# Designing a nanobody against a DUF4325 domain-containing protein

The target is a DUF4325 domain-containing protein from Pseudomonadota, and the sequence shown may be a single domain of it: MEYSGNIMTNQKIITVVKDYSKSPYGRYSNEVQAGEEDTTGERFRKELLEPALHQYDYVIVDLTGYNRYARSFIDEAFGGLISSGAFTLHDLQQKLSYRHDDLPSIVELIRSRIEWAEEMRHIE

The starting binder is a nanobody (VHH) of 116 residues: QLQLVESGGGLVQAGGSMRLSCAASGSLGKRATGWHRQAPGKQRELVAAIFRGETDYDDSVKGRFTISRDNTKNTVYLQMNSLKVEDTAVYYCARRGSETSDLAYWGQGTQVTVSS

Folding the sequences together gives this model.
């Protein structure tokens, strides 16, 4: 919805390296070793990303500042939005954007994992 | 429309191998395809899936089962090795429905029985 006198009044920017971790790692919180910080995709999704998607009209995730995101982190952080049942691809197309100023391959990976999760949503 | 027919099931000894086939009546398209199973008294569960050449597996079958797809034959396979009694189930092939439908296409299933 681009024009009705109130196009975008409420958005959130999540900067991963500032708001979460300078070097996020891992998929599930229950796999984090004792004494280590939980910087997993599961925690990022549950504590930052999903709450923001429920609270704001639009969420922008800025992944700039770290170049070594594992596939498993991206799967759980972003694909998990759909596979957990919280959102559909259509929902995310309306509410979510993501960027990495240095690595377009990270943006492509996120898109691919979201599409995978959507494809699985109807086969399960 | 699209019909899926599973075959290749039967009785096999624990430790043995078996290959299931899922023949489609037409093109499988660019949609995800998967194998599910349902053991007696349990809910149907996804066992393996393939989409854009990428595969994924339930943890209980990783390293033992392999899904593959032959687009020239419109067929999806499940190679099952090192079979265990707990793999006993009816195995179903499924393909995600069209973009405008929430329904998946399902086969009628093939029984796999693993004896000790």
């Amino acid at each position: 919805m681009e024009y009705s006198g109130n196009i975008m009044t409420n958005q959130k920017i999540i900067t991963v390296v500032k708001d979460y971790s300078k070097s996020p790692y891992g998929r599930y919180s229950n796999e984090v070793q004792a004494g280590e910080e939980d910087t997993t995709g599961e925690r990022f999704r549950k504590e930052l990303l999903e709450p923001a998607l429920h609270q704001y009209d639009y969420v922008i995730v800025d992944l700039t500042g770290y170049n070594r995101y594992a596939r498993s982190f991206i799967d759980e952080a972003f694909g998990g939005l759909i596979s957990s049942g919280a959102f559909t691809l259509h929902d995310l197309q309306q509410k979510l954007s993501y960027r990495h100023d240095d690595l377009p391959s990270i943006v492509e990976l996120i898109r691919s994992r979201i599409e995978w999760a959507e494809e699985m949503r109807h086969i399960e | 429309q699209l019909q899926l027919v599973e075959s290749g099931g039967g009785l096999v000894q624990a430790g043995g191998s078996m290959r299931l086939s899922c023949a489609a009546s037409g093109s499988l398209g660019k949609r995800a395809t998967g194998w599910h199973r349902q053991a007696p008294g349990k809910q149907r569960e996804l066992v393996a899936a393939i989409f854009r050449g990428e595969t994924d597996y339930d943890d209980s079958v990783k390293g033992r089962f392999t899904i593959s797809r032959d687009n020239t034959k419109n067929t999806v396979y499940l190679q099952m090795n090192s079979l265990k009694v707990e793999d006993t189930a009816v195995y179903y092939c499924a393909r995600r429905g069209s973009e405008t439908s929430d329904l998946a296409y399902w086969g009628q299933g093939t029984q796999v029985t693993v004896s000790s």

Numbering is sequential along each chain and follows no antibody scheme. The site on the target comprises R71, R113, E115, W116, E119, M120, H122 and I123, all in helices, and E124 in a loop. All structures and binding effects described here are computed predictions, not laboratory measurements.

Each design is made from the best one so far, called the incumbent, and compared with it. The first incumbent is the starting nanobody, which cannot be placed on the target with confidence.

## R52K/R96V

Basically, R52K/R96V pushes predicted binding upward. The nanobody now takes a defined position: K52 in CDR2 forms a salt bridge with target E115, and V96 in CDR3 rests against target H122 and I123. A compact, nonpolar valine plausibly suits that surface better than a long, charged arginine, although this comparison cannot divide the credit. Both changes are carried forward.

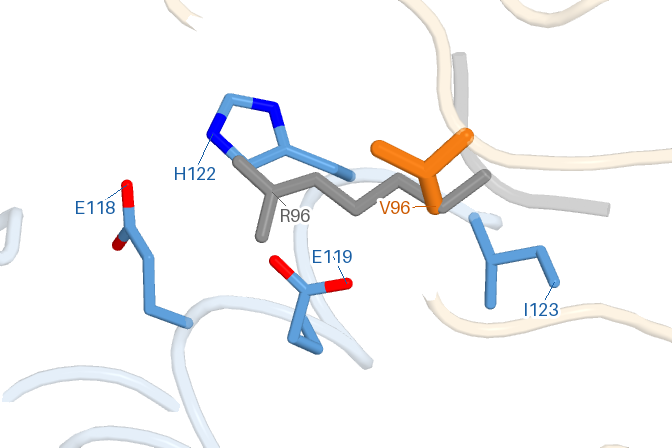
R96V is shown near target E118, E119, H122 and I123, with the old side chain gray, the new one orange and the target's residues blue. In every panel, a dashed line is a polar contact in that particular model; only those that persist from model to model count as bonds in the text.

## F51M/E54W

F51M/E54W versus the incumbent in predicted binding: a large advantage to the incumbent. Both positions lie in CDR2. Binder F51 lies against target E115, W116 and E119, while binder E54 forms salt bridges with target R71 and R113 and also touches W116. The variant gives up the phenyl ring and the negative charge together, and has no reliable placement. Either loss could be responsible.

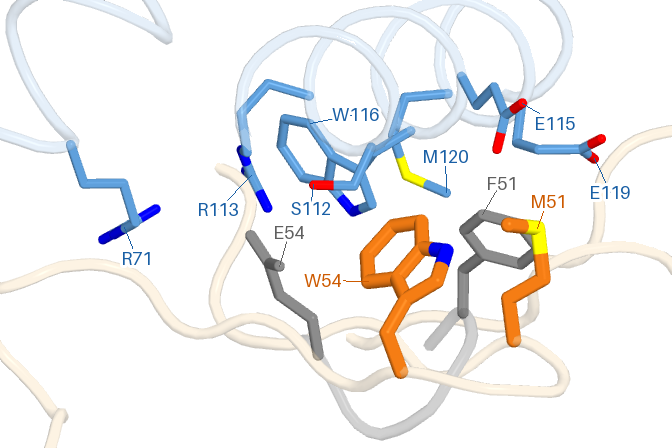
F51M/E54W is shown with target R71, S112, R113, E115, W116, E119 and M120.

## G34F/F51I

Computed for G34F/F51I: much weaker binding to the target. G34 in CDR1 only grazes target I123, and there may be no room for a ring in its place. At binder position 51, a branched isoleucine may fit the target helix less well than a flat phenylalanine. The variant yields no dependable complex that could distinguish these explanations, and it is set aside.

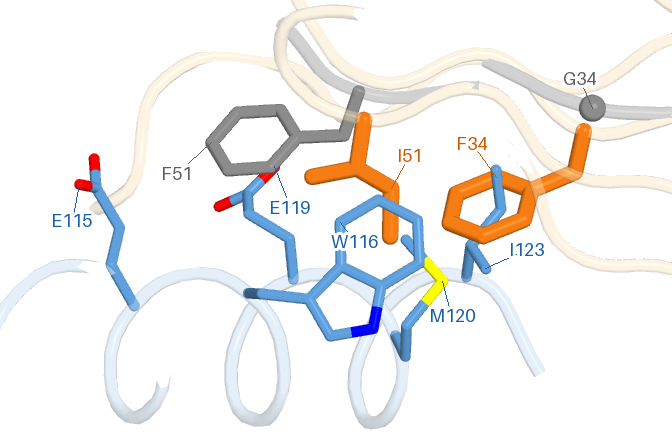
G34F/F51I is overlaid on the earlier design's pose, with target E115, W116, E119, M120 and I123.

## R31N/D102Q

R31N/D102Q pushes predicted binding sharply downward. In the incumbent, R31 in CDR1 pairs with the charge of target E119, whereas D102 in CDR3 has no lasting contact. Asparagine is shorter than arginine and neutral, so the lost salt bridge is the likelier reason that the variant finds no settled position. Neither change is kept.

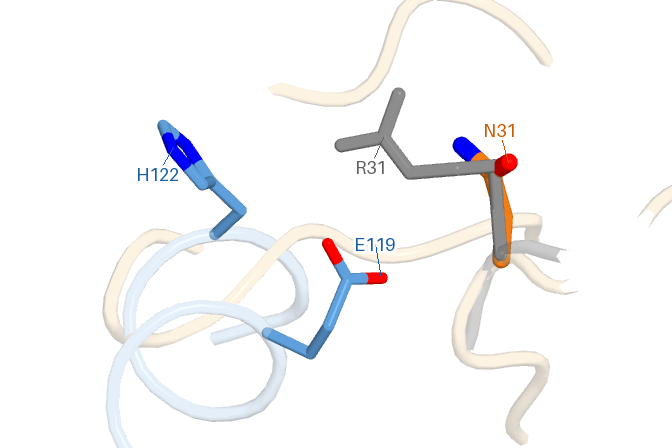
R31N is overlaid on the earlier design's pose, with target E119 and H122.

## E54I/D102I

Set against the incumbent, E54I/D102I is at a large disadvantage in modelled binding. Isoleucine at binder position 54 offers no charge to target R71 and R113, and the placement of the nanobody becomes uncertain. Since binder D102 has no steady contact to lose, suspicion falls mainly on E54I, though the pair does not prove it.

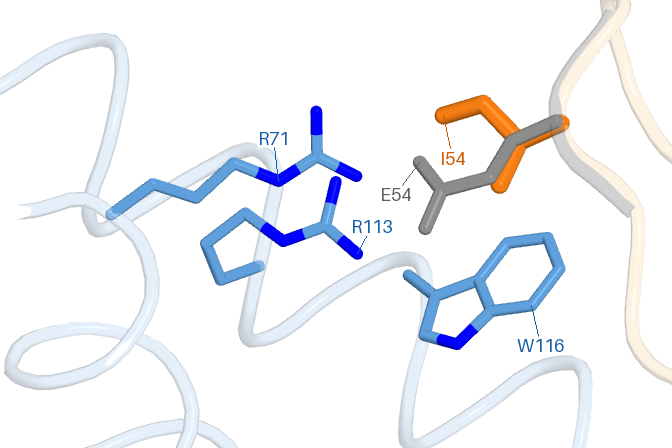
E54I is overlaid on the earlier design's pose, with target R71, R113 and W116.

## E54W

Computed for E54W alone: far weaker binding. This single CDR2 change is enough to leave the complex undefined. Tryptophan could in principle stack against target W116 or an arginine, but it cannot reproduce the glutamate's salt bridges to target R71 and R113, and its bulk may be hard to accommodate.

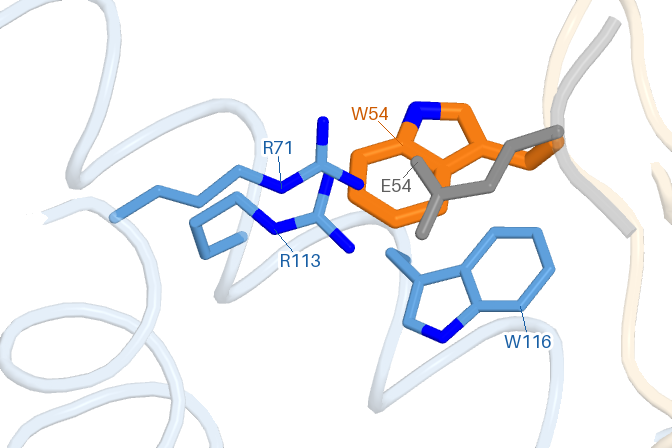
E54W is overlaid on the earlier design's pose, with target R71, R113 and W116.

## E54F

E54F drives predicted binding steeply downward. The smaller ring also leaves the nanobody without a trustworthy placement. Isoleucine, tryptophan and phenylalanine differ in shape but all lack a negative charge, which suggests that the two target arginines need a carboxylate opposite them. The incumbent keeps E54.

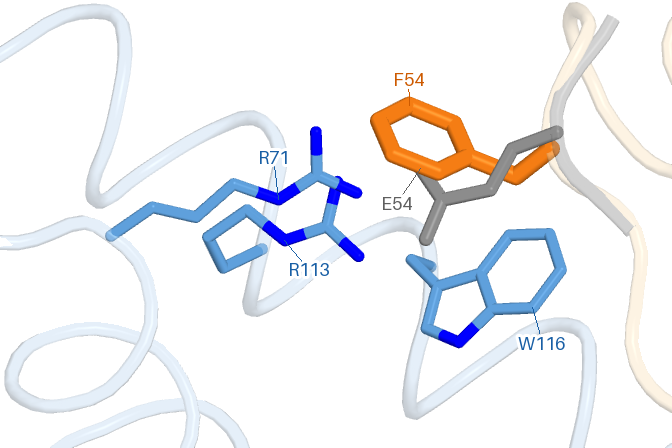
E54F is overlaid on the earlier design's pose, with target R71, R113 and W116.

## R31I/S101D

R31I/S101D versus the incumbent in predicted binding: a wide advantage to the incumbent. Binder position 31 again loses the charge that pairs with target E119. S101 in CDR3 only brushes target H122, and an aspartate there may be repelled by the acidic end of the target chain. No clear binding position emerges, and either change could contribute.

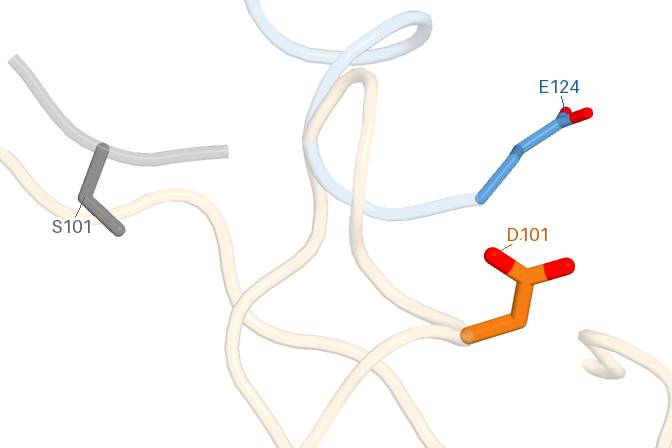
S101D is overlaid on the earlier design's pose, with target E124.

## K52R/V96L

Computed for K52R/V96L: much weaker binding. The variant has no well-defined complex, so the cause must be inferred. Arginine retains the positive charge that binder K52 presents to target E115. Leucine is longer than valine and branches farther out, so it may crowd the place where binder V96 meets target H122 and I123. The incumbent stands.

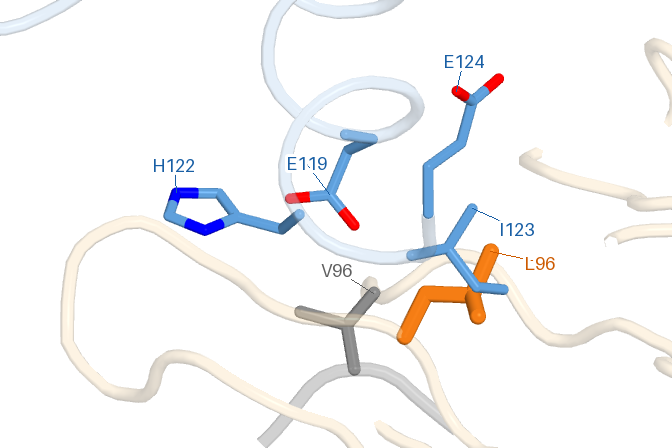
V96L is overlaid on the earlier design's pose, with target E119, H122, I123 and E124.

## F51L

Basically, F51L pushes predicted binding far downward. Leucine keeps this CDR2 position hydrophobic, yet the nanobody can no longer be placed reliably. Hydrophobicity alone is apparently insufficient: the broad phenyl ring probably covers target W116 and the carbon stems of E115 and E119 more fully. That reading also fits the paired designs with methionine and isoleucine here, and F51 stays.

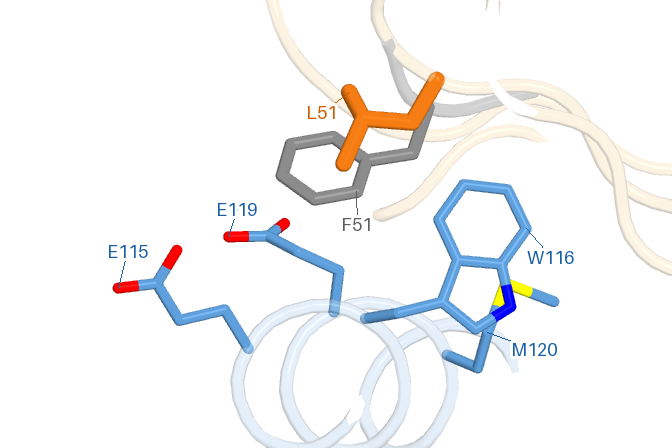
F51L is shown with target E115, W116, E119 and M120.

## D102N/A104L

D102N/A104L versus the incumbent in predicted binding: a large advantage to the variant. Two CDR3 positions that had no steady contact now engage the target. Binder N102 lies against target H122 and forms a hydrogen bond with it, a role suited to an amide that can both donate and accept. Binder L104, longer than alanine, reaches the nonpolar side chain of target I123. Their separate contributions are unknown, and both join the incumbent.

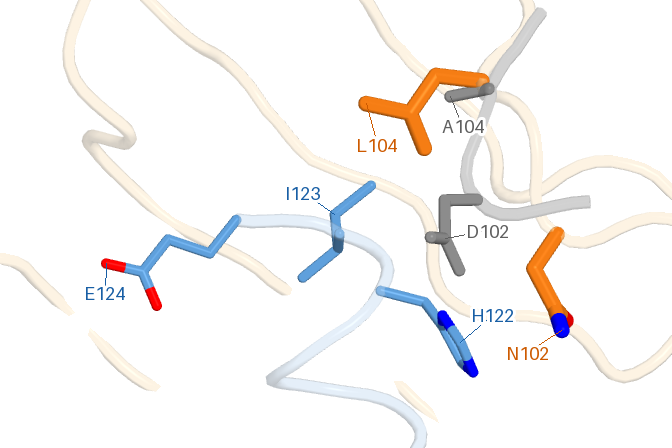
D102N/A104L is shown with target H122, I123 and E124.

## K30G

Computed for K30G: essentially unaltered binding. Neither lysine nor glycine at this CDR1 position holds a contact with the target, so the side chain appears dispensable even though it is next to binder R31. With no gain, the incumbent keeps K30.

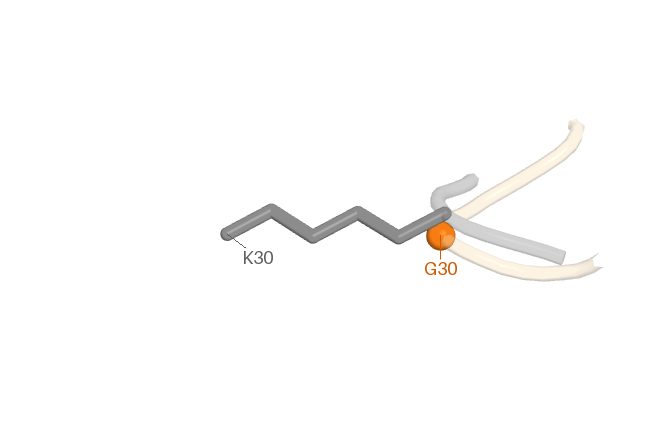
K30G is shown with no target residue close enough to be drawn.

## R31M/L104F

R31M/L104F sends predicted binding sharply downward. In the incumbent, R31 both lies along target E119 and pairs with its charge. Methionine has much of the length but none of the charge. Phenylalanine at binder position 104 may also be too bulky for the fit against target I123. The variant lacks a dependable placement, and both changes are dropped.

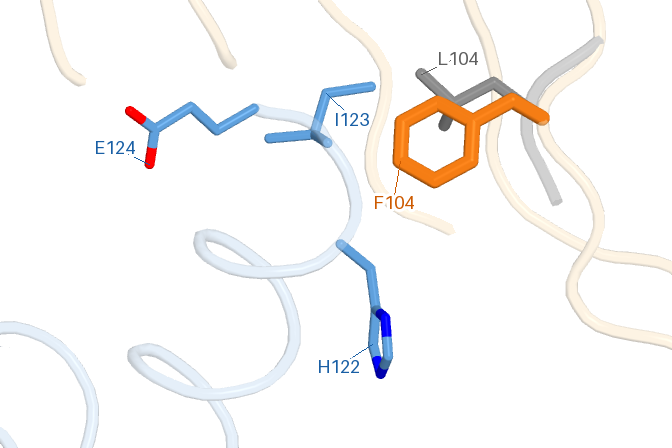
L104F is overlaid on the earlier design's pose, with target H122, I123 and E124.

## D56K

D56K versus the incumbent in modelled binding: advantage to the variant. D56 in CDR2 touches target W116. Lysine keeps that contact, extends along target M120 and forms a salt bridge with target E124. Its long carbon chain and positive tip seem well matched to a nonpolar patch bordered by an acid. Binder A32 loses its contact with target I123, apparently an affordable cost, and D56K is carried forward.

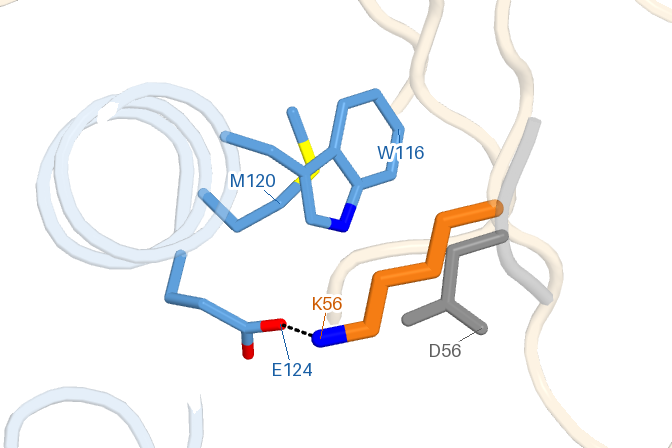
D56K is shown with target W116, M120 and E124.

## R31H/K56Y

Computed for R31H/K56Y: far weaker binding. Binder H31 scarcely reaches target E119, and binder Y56 keeps target W116 but loses M120 and E124, so both positions forfeit their salt bridges. The disturbance also spreads: binder N102 loses its hydrogen bond to target H122, and binder K52 comes close to the like charge of target R111. The incumbent is retained.

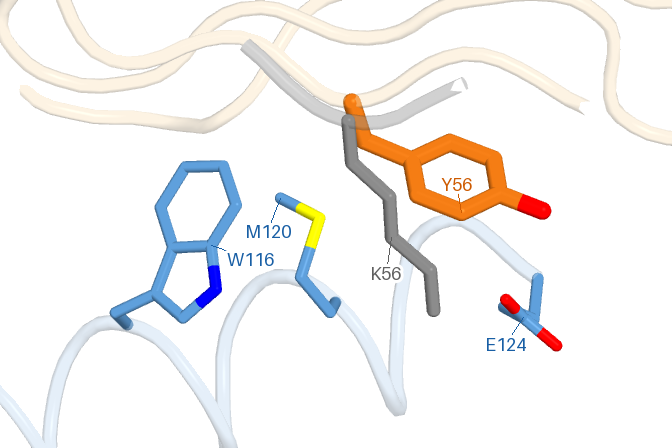
K56Y is shown with target W116, M120 and E124.

## K52R

Basically, K52R leaves predicted binding where it is. Arginine preserves the salt bridge to target E115, although binder F51 loses its contact with that residue. The incumbent keeps K52, but either positive side chain seems to serve. This suggests that position 96 drives the outcomes of R52K/R96V and K52R/V96L, with the caution that those designs have different backgrounds.

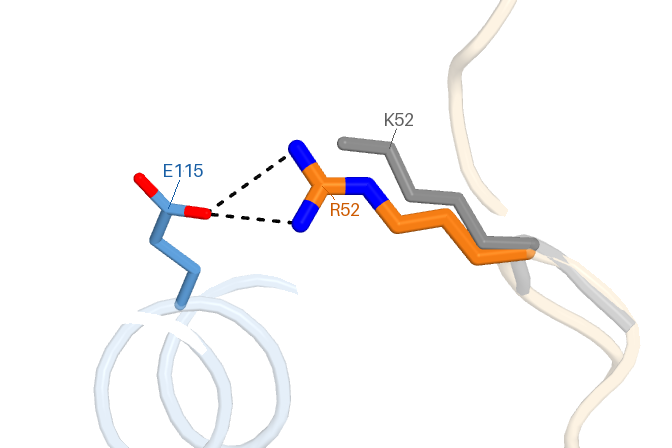
K52R is shown with target E115.

## K52R/L103Y

K52R/L103Y versus the incumbent in predicted binding: roughly a tie. Binder R52 again pairs with target E115, and binder F51 again loses touch with it. Position 103 in CDR3 makes no lasting contact as leucine or tyrosine, although both its neighbors do. Neither change is adopted.

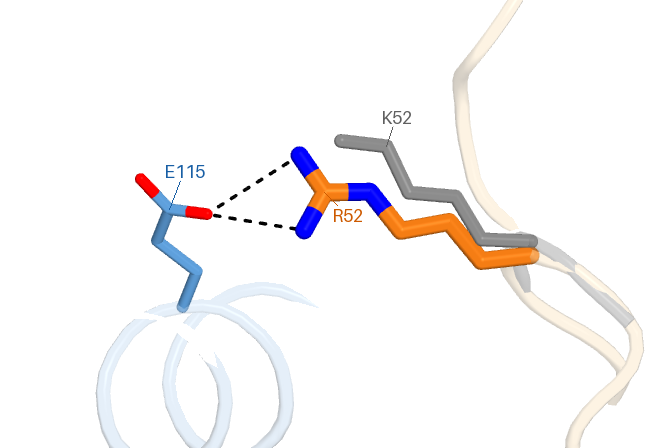
K52R in this design is shown with target E115.

## V96G

Computed for V96G: much weaker binding to the target. Glycine removes the side chain that meets target H122 and I123 and may also loosen CDR3, leaving the nanobody without a defined position. Taken with the less direct evidence on arginine and leucine, this points to a need for a compact nonpolar side chain. V96 stays.

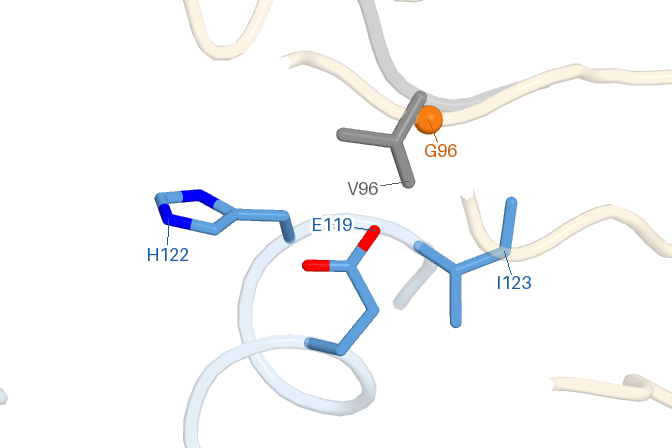
V96G is overlaid on the earlier design's pose, with target E119, H122 and I123.

## The final design

The best design overall carries R52K/D56K/R96V/D102N/A104L: QLQLVESGGGLVQAGGSMRLSCAASGSLGKRATGWHRQAPGKQRELVAAIFKGETKYDDSVKGRFTISRDNTKNTVYLQMNSLKVEDTAVYYCARVGSETSNLLYWGQGTQVTVSS

It is predicted to bind far better than the starting nanobody, and its interface is modelled with confidence. Several unchanged binder residues also take part. A32 lies against target E119 and makes a backbone hydrogen bond to it, while A49 meets target M120 and I123. In the framework, H36 touches target I123 and hydrogen-bonds to its backbone, and L46 rests against target I123 and E124.

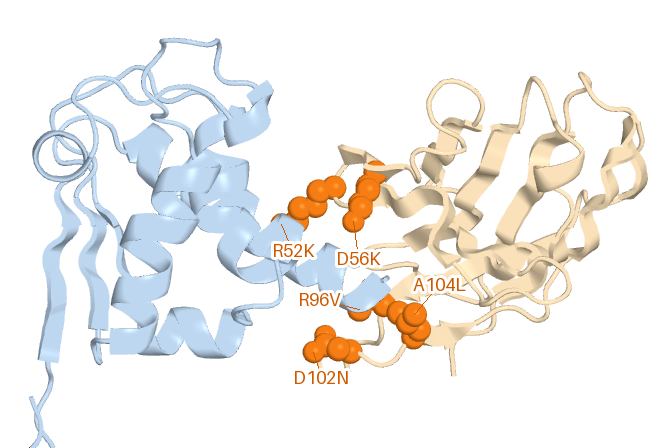
The whole final complex is shown with the target pale blue, the binder pale orange and the side chains that differ from the start as orange spheres.

## What this target wants from a binder

The predictions favor matching the site's charges one by one. Binder position 54 calls for glutamate opposite target R71 and R113. The target's acids call for long, positive partners: binder K52 or R52 for E115, binder K56 for E124, and binder R31 for E119. The case for R31 is less direct, since it is only ever replaced alongside another change.

Among these charges, the predictions favor closely fitted packing. Binder F51 supplies an aromatic ring beside target W116, and binder V96 a compact nonpolar group at target H122 and I123. Binder N102 and L104, favored as a pair, add an amide for that histidine and an aliphatic side chain for that isoleucine.

The changes to avoid are hydrophobic or aromatic replacements for the salt-bridging residues, an aliphatic residue at binder position 51, and glycine or probably anything larger than valine at 96. Phenylalanine at 34 or 104 and aspartate at 101 are suspect, though untested alone. Binder positions 30 and 103 tolerate the changes tried but offer no predicted gain.